# Nanobody substitutions against a PadR family regulator

The nanobody covers a surface where a helix meets neighbouring strands and loops on its target, a PadR family transcriptional regulator from Bacillota. In the starting design, the framework lies along a strand edge, CDR2 reaches an acidic patch, and CDR3 rests against the helix. All structures and binding effects described here are computed predictions, not experimental measurements.

Target sequence: MSYSDSPMTEAMYYILLALMNPNHGYQLMALIDQVSKGRIKMGPGTLYGVLTRLQKDELIVIVNDDGRRKTYAITEDGKAALKTEYKRLKDMIKDGSLLEERQ

Starting nanobody: QVQLQESGGGLVQAGGSLRLSCAASAADLDDYTMGWYRQAPGKERAAAAAAGRDRPIYAADSVKGRFTISRDNAKNTVYLQMNSLKPEDTAVYYCAAFDLDDPDTSYWGQGTQVTVSS

This is the structural model for those sequences.
Amino acid sequence: MSYSDSPMTEAMYYILLALMNPNHGYQLMALIDQVSKGRIKMGPGTLYGVLTRLQKDELIVIVNDDGRRKTYAITEDGKAALKTEYKRLKDMIKDGSLLEERQ
Amino acid sequence: QVQLQESGGGLVQAGGSLRLSCAASAADLDDYTMGWYRQAPGKERAAAAAAGRDRPIYAADSVKGRFTISRDNAKNTVYLQMNSLKPEDTAVYYCAAFDLDDPDTSYWGQGTQVTVSS
């Protein structure tokens, strides 16, 4: 199933970025802080809610579950959704180039 | 309530092929992510391949290009075609189903042994 027509939330974007390498849930908050250079504040509740949605949409998959810790990885659909959002953001920046003009 | 039974494991020489089957009972697989997980001696169990509702969605780098997951929802069965087998593919292979509507709910088979001799 492909990602929906709705724009990807910022939380979904950074979680997918962080899962380009498999990782477990509680380390994701630290990794997202690192990747976003401190801009993204994500609590456990938000993290878990977004992981649940990403799994339902098949953008991530559980690659290990030992009963105490689940390890997640991004799927091929997740990578495609991430690339699509990246392009959307690049286009928005390009469209906003007027804001940098000196005339 | 989903019960999963693997079959098709065995002993095979390196370079050979095997096809694993996972038959499901007591439920329809349409709303599940299906996967094959393996545990080699001394290692943690980890995903080899997974299929979403209608297509493959994941394969581990170590098996990409060699293993193909497929599912036949009419038969309630999931398959793993394993080609170009290597000794490092030796493991117990488990079929698992993850409920797309309740992500805390998963079901696991008993496992089938695959042994690849050099």

Numbering is sequential along each chain and follows no antibody scheme. Residues belong to the binder unless identified as the target's. Each trial modifies the baseline, meaning the best design so far.

Trial 1. With p.Asp99Tyr/p.Leu100Tyr/p.Asp101Glu, the modelled interaction gets stronger. Tyr100 lies against target Lys56, as leucine does, and adds a hydrogen bond to target Glu58. The longer Glu101 keeps the salt bridge to that lysine and also packs against it, while Tyr99 only grazes target Gln55. Ile57 loses a backbone hydrogen bond, but the gains appear to outweigh this. All three substitutions enter the baseline.

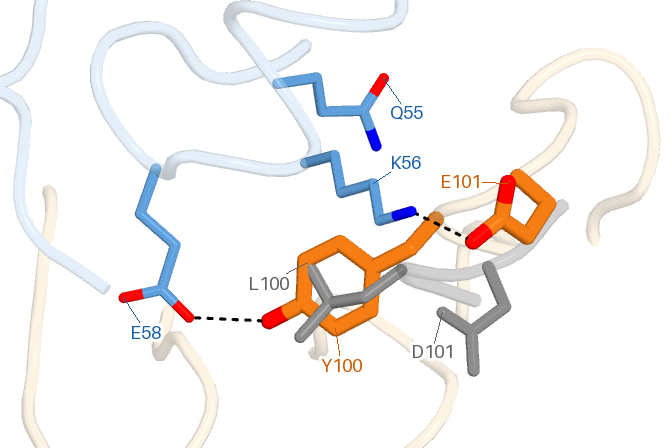
Substitutions p.Leu100Tyr/p.Asp101Glu, with old side chains in gray, new ones in orange, and target Gln55, Lys56 and Glu58 in blue. Dashes in these pictures mark polar contacts in a single prediction; only those that persist from model to model count as bonds in the text.

Trial 2. The substitutions p.Gly52Ser/p.Tyr100Ala/p.Asp104Thr make the modelled interaction much weaker. No reliable binding arrangement emerges. Alanine cannot reproduce the tyrosine's hydrogen bond, and neutral threonine cannot replace the salt bridge to target Lys70, so either loss could contribute.

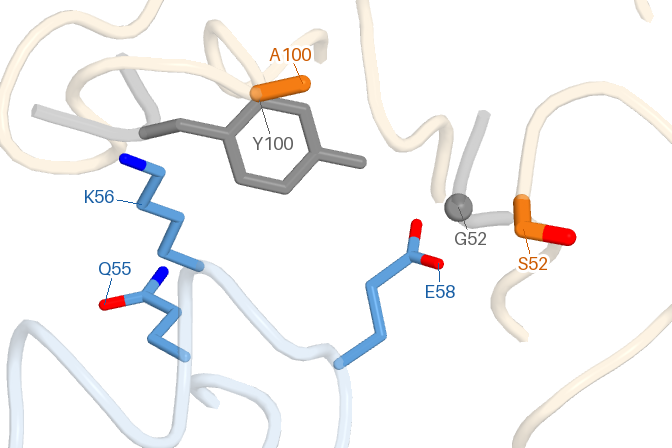
Substitutions p.Gly52Ser/p.Tyr100Ala with target Gln55, Lys56 and Glu58.

Trial 3. After p.Gly52His/p.Ile57Met/p.Tyr100Ser, the modelled interaction is far weaker. His52 gains a hydrogen bond to target Glu58, but that residue loses its bonds to Tyr100 and the Arg53 backbone. The short Ser100 scarcely reaches target Lys56, and Met57 lacks isoleucine's contact with target Val61.

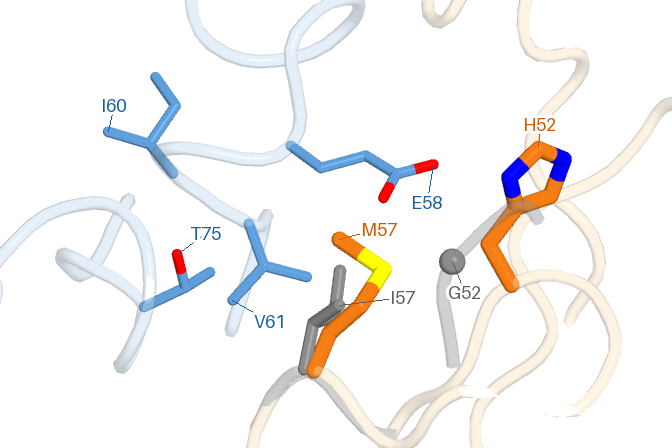
Substitutions p.Gly52His/p.Ile57Met with target Glu58, Val61 and Thr75.

Trial 4. Introducing p.Arg53Gly/p.Ile57Leu/p.Phe98Leu weakens the modelled interaction sharply. The binder's placement becomes uncertain. Glycine may loosen the stretch of backbone that bonds to target Glu58, and leucine may not match the phenylalanine ring's fit against target Ile62 and Asp65.

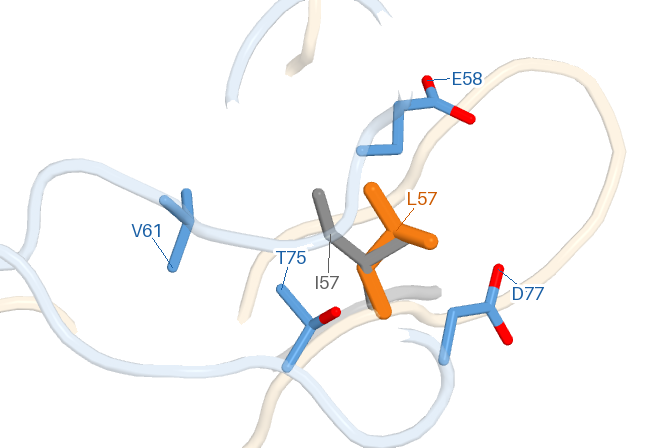
Substitution p.Ile57Leu with target Glu58, Val61, Thr75 and Asp77.

Trial 5. Introducing p.Phe98His/p.Pro103Val/p.Asp104Leu strengthens the modelled interaction. Val103 extends proline's contacts with target Thr52 and Gln55 to include target Leu51 and Tyr72. It also forms a backbone hydrogen bond to target Thr52, plausibly because valine has the amide hydrogen that proline lacks. Leu104 trades the salt bridge with target Lys70 for packing against target Tyr48, while Ser106 now hydrogen bonds to that lysine. His98 still meets target Ile62, and the Tyr99 backbone gains a bond to target Gln55. The three substitutions are carried forward together.

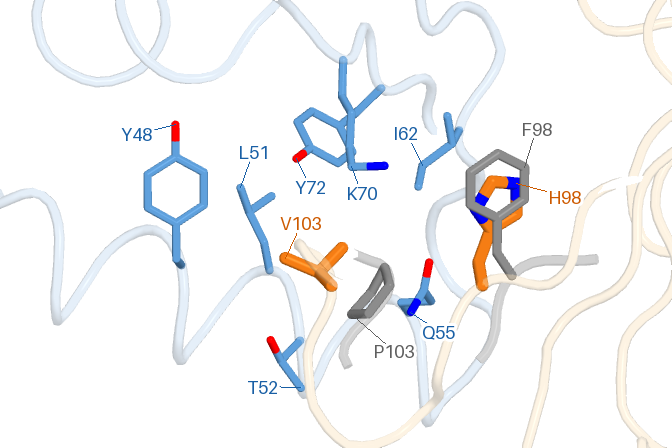
Substitutions p.Phe98His/p.Pro103Val with target Leu51, Thr52, Gln55, Ile62 and Tyr72.

Trial 6. With p.Glu101Leu/p.Val103Leu/p.Ser106Leu, the modelled interaction gets much weaker. No dependable complex is predicted. Leucines cannot supply the salt bridge to target Lys56 or the side-chain hydrogen bond to target Lys70, and the larger residue at 103 may fit poorly.

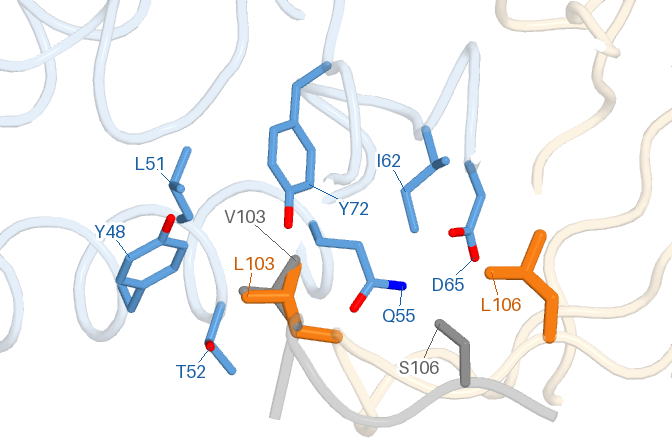
Substitutions p.Val103Leu/p.Ser106Leu with target Leu51, Thr52, Asp65 and Tyr72.

Trial 7. The set p.Thr33Asp/p.Arg53Met/p.Tyr100Gly gives a far weaker modelled interaction. The new contacts cannot be assigned with confidence. In the baseline, Arg53 forms a salt bridge with target Glu58 and Tyr100 hydrogen bonds to it, so removing both partners is a likely cost.

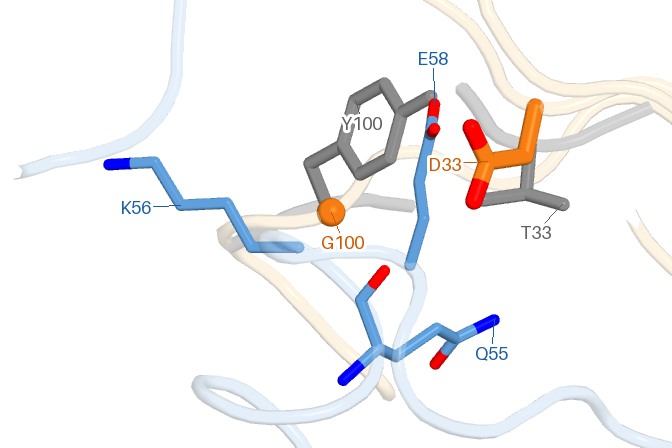
Substitutions p.Thr33Asp/p.Tyr100Gly with target Gln55, Lys56 and Glu58.

Trial 8. Under p.Arg55Asn/p.Val103Ser/p.Ser106Ala, the modelled interaction weakens greatly. Neutral Asn55 loses the salt bridges to target Glu58 and Asp77, and Ala106 loses the bond to target Lys70. Ser103 finds hydrogen bonds to target Lys70 and Tyr72 but gives up valine's packing. The new polar contacts apparently fail to cover these losses.

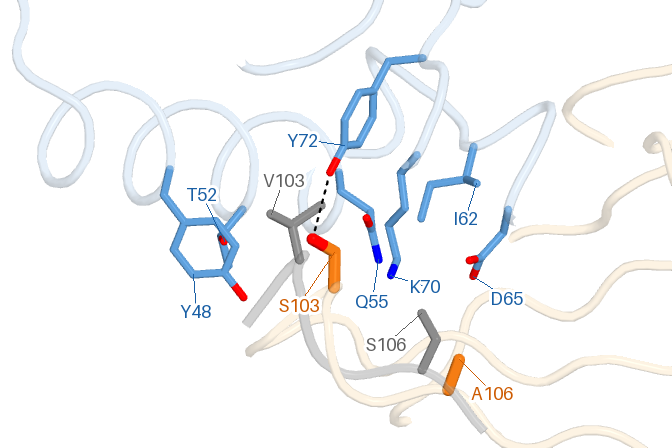
Substitutions p.Val103Ser/p.Ser106Ala with target Thr52, Asp65, Lys70 and Tyr72.

Trial 9. Combining p.Ala50Pro/p.Asp102Tyr/p.Leu104Tyr leaves the modelled interaction much weaker. The binder has no convincing placement. Proline could distort the backbone near target Val61, while two new rings might crowd the area where Leu104 meets target Tyr48.

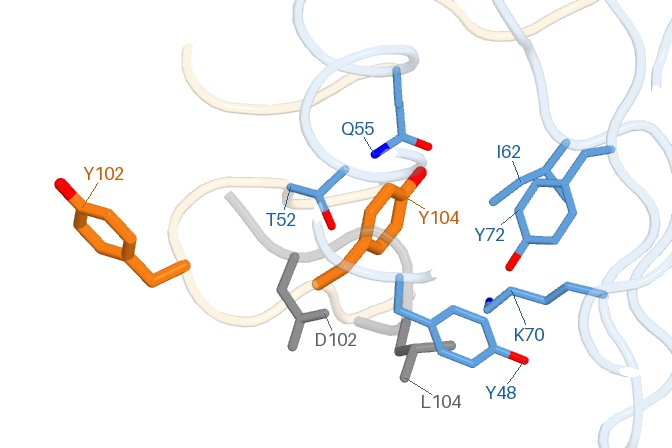
Substitutions p.Asp102Tyr/p.Leu104Tyr, overlaid on the baseline pose, with target Tyr48, Thr52 and Lys70.

Trial 10. With p.Tyr99Trp/p.Tyr100Gly/p.Val103His, the modelled interaction gets weaker. Trp99 retains the backbone bond to target Gln55, and His103 packs broadly while hydrogen bonding to target Thr52 and Tyr72. Gly100, however, gives up the tyrosine's packing and its bond to target Glu58, which may outweigh the gains at 103.

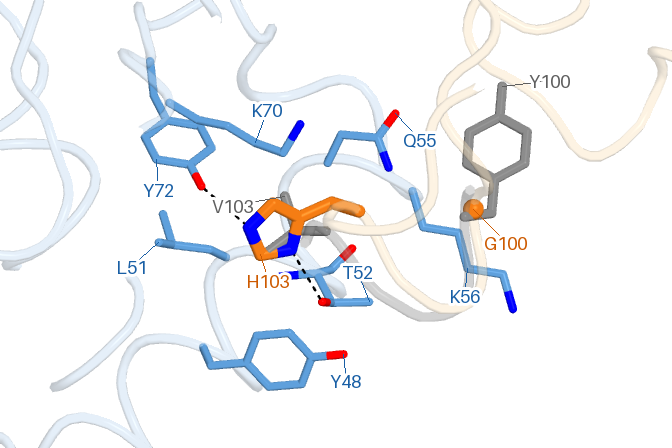
Substitutions p.Tyr100Gly/p.Val103His with target Thr52, Gln55, Lys56 and Tyr72.

Trial 11. The set p.Leu29Ile/p.Thr33Ala/p.Thr105Ile gives a stronger modelled interaction. None of the new residues touches the target steadily, and of the old ones only Thr33 brushes target Gln55. The contacts do not explain the gain, although an effect on loop shape is possible. This variant becomes the baseline.

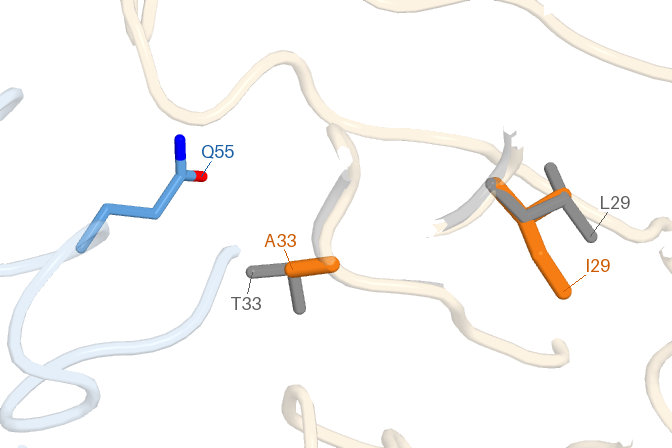
Substitutions p.Leu29Ile/p.Thr33Ala with target Gln55.

Trial 12. After p.His98Gln/p.Val103Pro/p.Leu104Asp, the modelled interaction is far weaker. Gln98 still meets target Ile62, and Asp104 recovers its salt bridge to target Lys70. However, CDR3 loses its packing against target Tyr48, Leu51 and Tyr72, along with hydrogen bonds to target Thr52, Gln55 and Lys70. This near reversal of trial 5 suggests that Val103 and Leu104, taken together, seat the loop better.

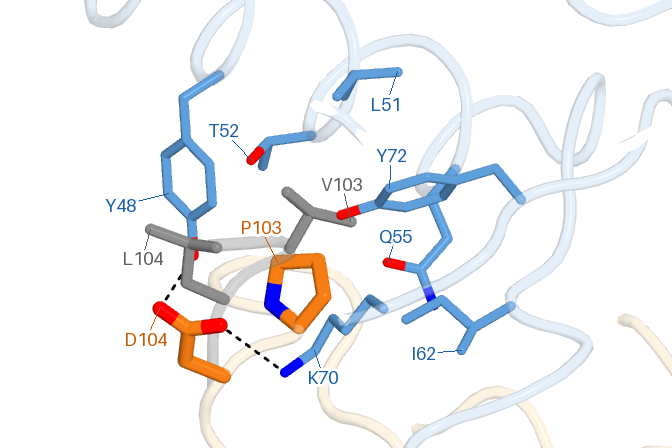
Substitutions p.Val103Pro/p.Leu104Asp with target Tyr48, Leu51, Thr52, Lys70 and Tyr72.

Trial 13. The substitutions p.Tyr100Val/p.Leu104Ile/p.Ser106Arg greatly weaken the modelled interaction. The complex is too uncertain for its contacts to be read. Valine lacks tyrosine's reach and hydroxyl, and Arg106 would bring a positive charge near target Lys70, where serine offers a hydrogen bond.

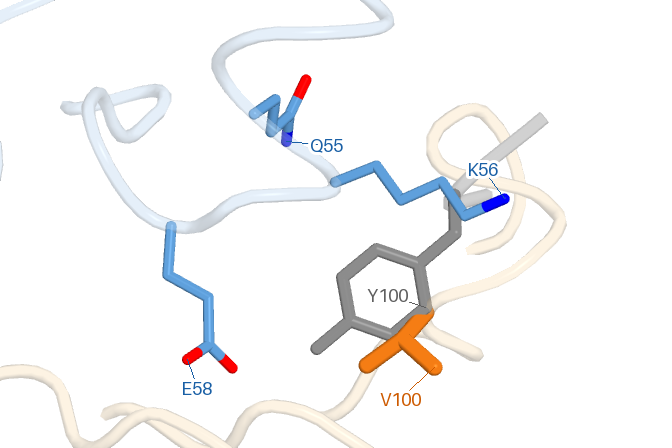
Substitution p.Tyr100Val with target Gln55, Lys56 and Glu58.

Trial 14. With p.Arg55Lys/p.Ile57Leu/p.Tyr100Leu, the modelled interaction is essentially unchanged. Lys55 preserves the salt bridge to target Asp77, and Leu57 keeps isoleucine's contacts while adding target Thr75. Leu100 only skims the helix and loses the bond to target Glu58, but new contacts, including a Leu104 backbone bond to target Lys70, may compensate. Tyrosine is thus replaceable in this setting, though the baseline stays as it is.

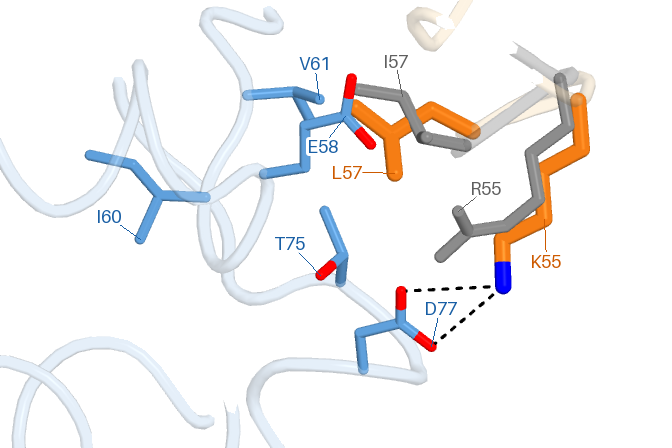
Substitutions p.Arg55Lys/p.Ile57Leu with target Glu58, Val61, Thr75 and Asp77.

Trial 15. Combining p.Tyr100Asp/p.Val103Leu/p.Ser106Tyr makes the modelled interaction much weaker. No trustworthy arrangement is found. Asp100 may be repelled by target Glu58, and the bulkier residues at 103 and 106 may disturb the fit around target Thr52 and Lys70.

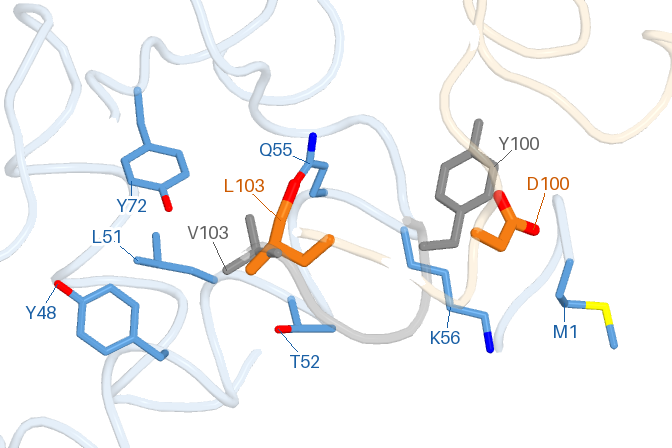
Substitutions p.Tyr100Asp/p.Val103Leu with target Leu51, Thr52, Gln55, Lys56 and Tyr72.

Trial 16. Under p.Gly52Phe/p.Ile57Val/p.Asp102Trp, the modelled interaction becomes far weaker. Phe52 rests against target Glu58 and Trp102 against target Tyr48, but the shorter Val57 makes little contact. Target Glu58 also loses its hydrogen bonds to Tyr100 and the Arg53 backbone. As in trial 3, a ring at 52 may displace that glutamate's other partners.

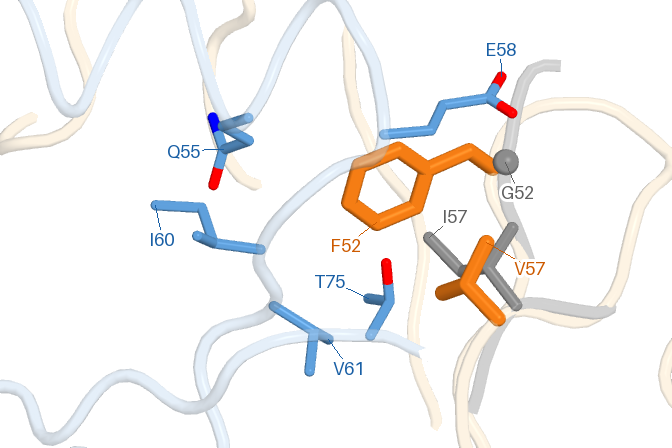
Substitutions p.Gly52Phe/p.Ile57Val with target Glu58, Val61 and Thr75.

The best design overall comes from trial 11 and carries the substitutions of trials 1, 5 and 11. Its modelled interaction is much stronger than that of the starting design, and its interface is predicted with confidence.

Final nanobody: QVQLQESGGGLVQAGGSLRLSCAASAADIDDYAMGWYRQAPGKERAAAAAAGRDRPIYAADSVKGRFTISRDNAKNTVYLQMNSLKPEDTAVYYCAAHYYEDVLISYWGQGTQVTVSS

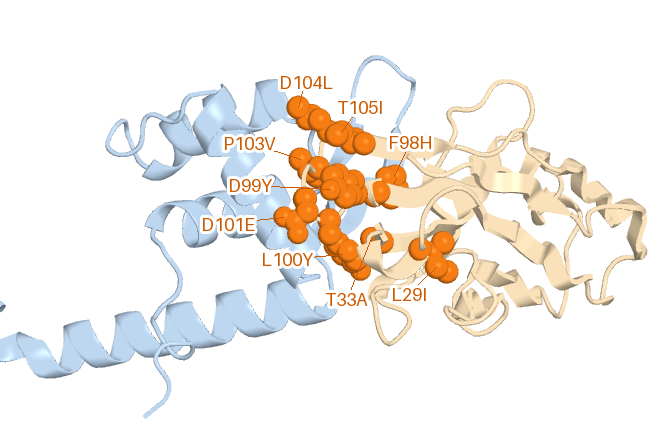
The final complex, with the target in pale blue, the binder in pale orange, and side chains that differ from the start as orange spheres.

The predictions favor a binder that combines strand contacts with a closely seated CDR3, although every trial changes three residues, so single-position preferences remain inferences. Tyr37, Glu44, Ala47 and Tyr58, never varied here, hold the target strand from Val61 to Asn64. In CDR2, the favored pattern is glycine at 52, Arg53 with its backbone bonded to target Glu58, a positive charge at 55 for target Asp77, and isoleucine or leucine at 57.

In CDR3, the predictions favor tyrosine at 100, with leucine tolerated, and an acidic residue at 101 for target Lys56. They also favor compact Val103 against the helix, hydrophobic Leu104 on target Tyr48, and small, polar Ser106 beside target Lys70. They disfavor combinations that add bulk at 52, put a small or acidic residue at 100, restore proline at 103, or remove the polar partners of the target's charged side chains.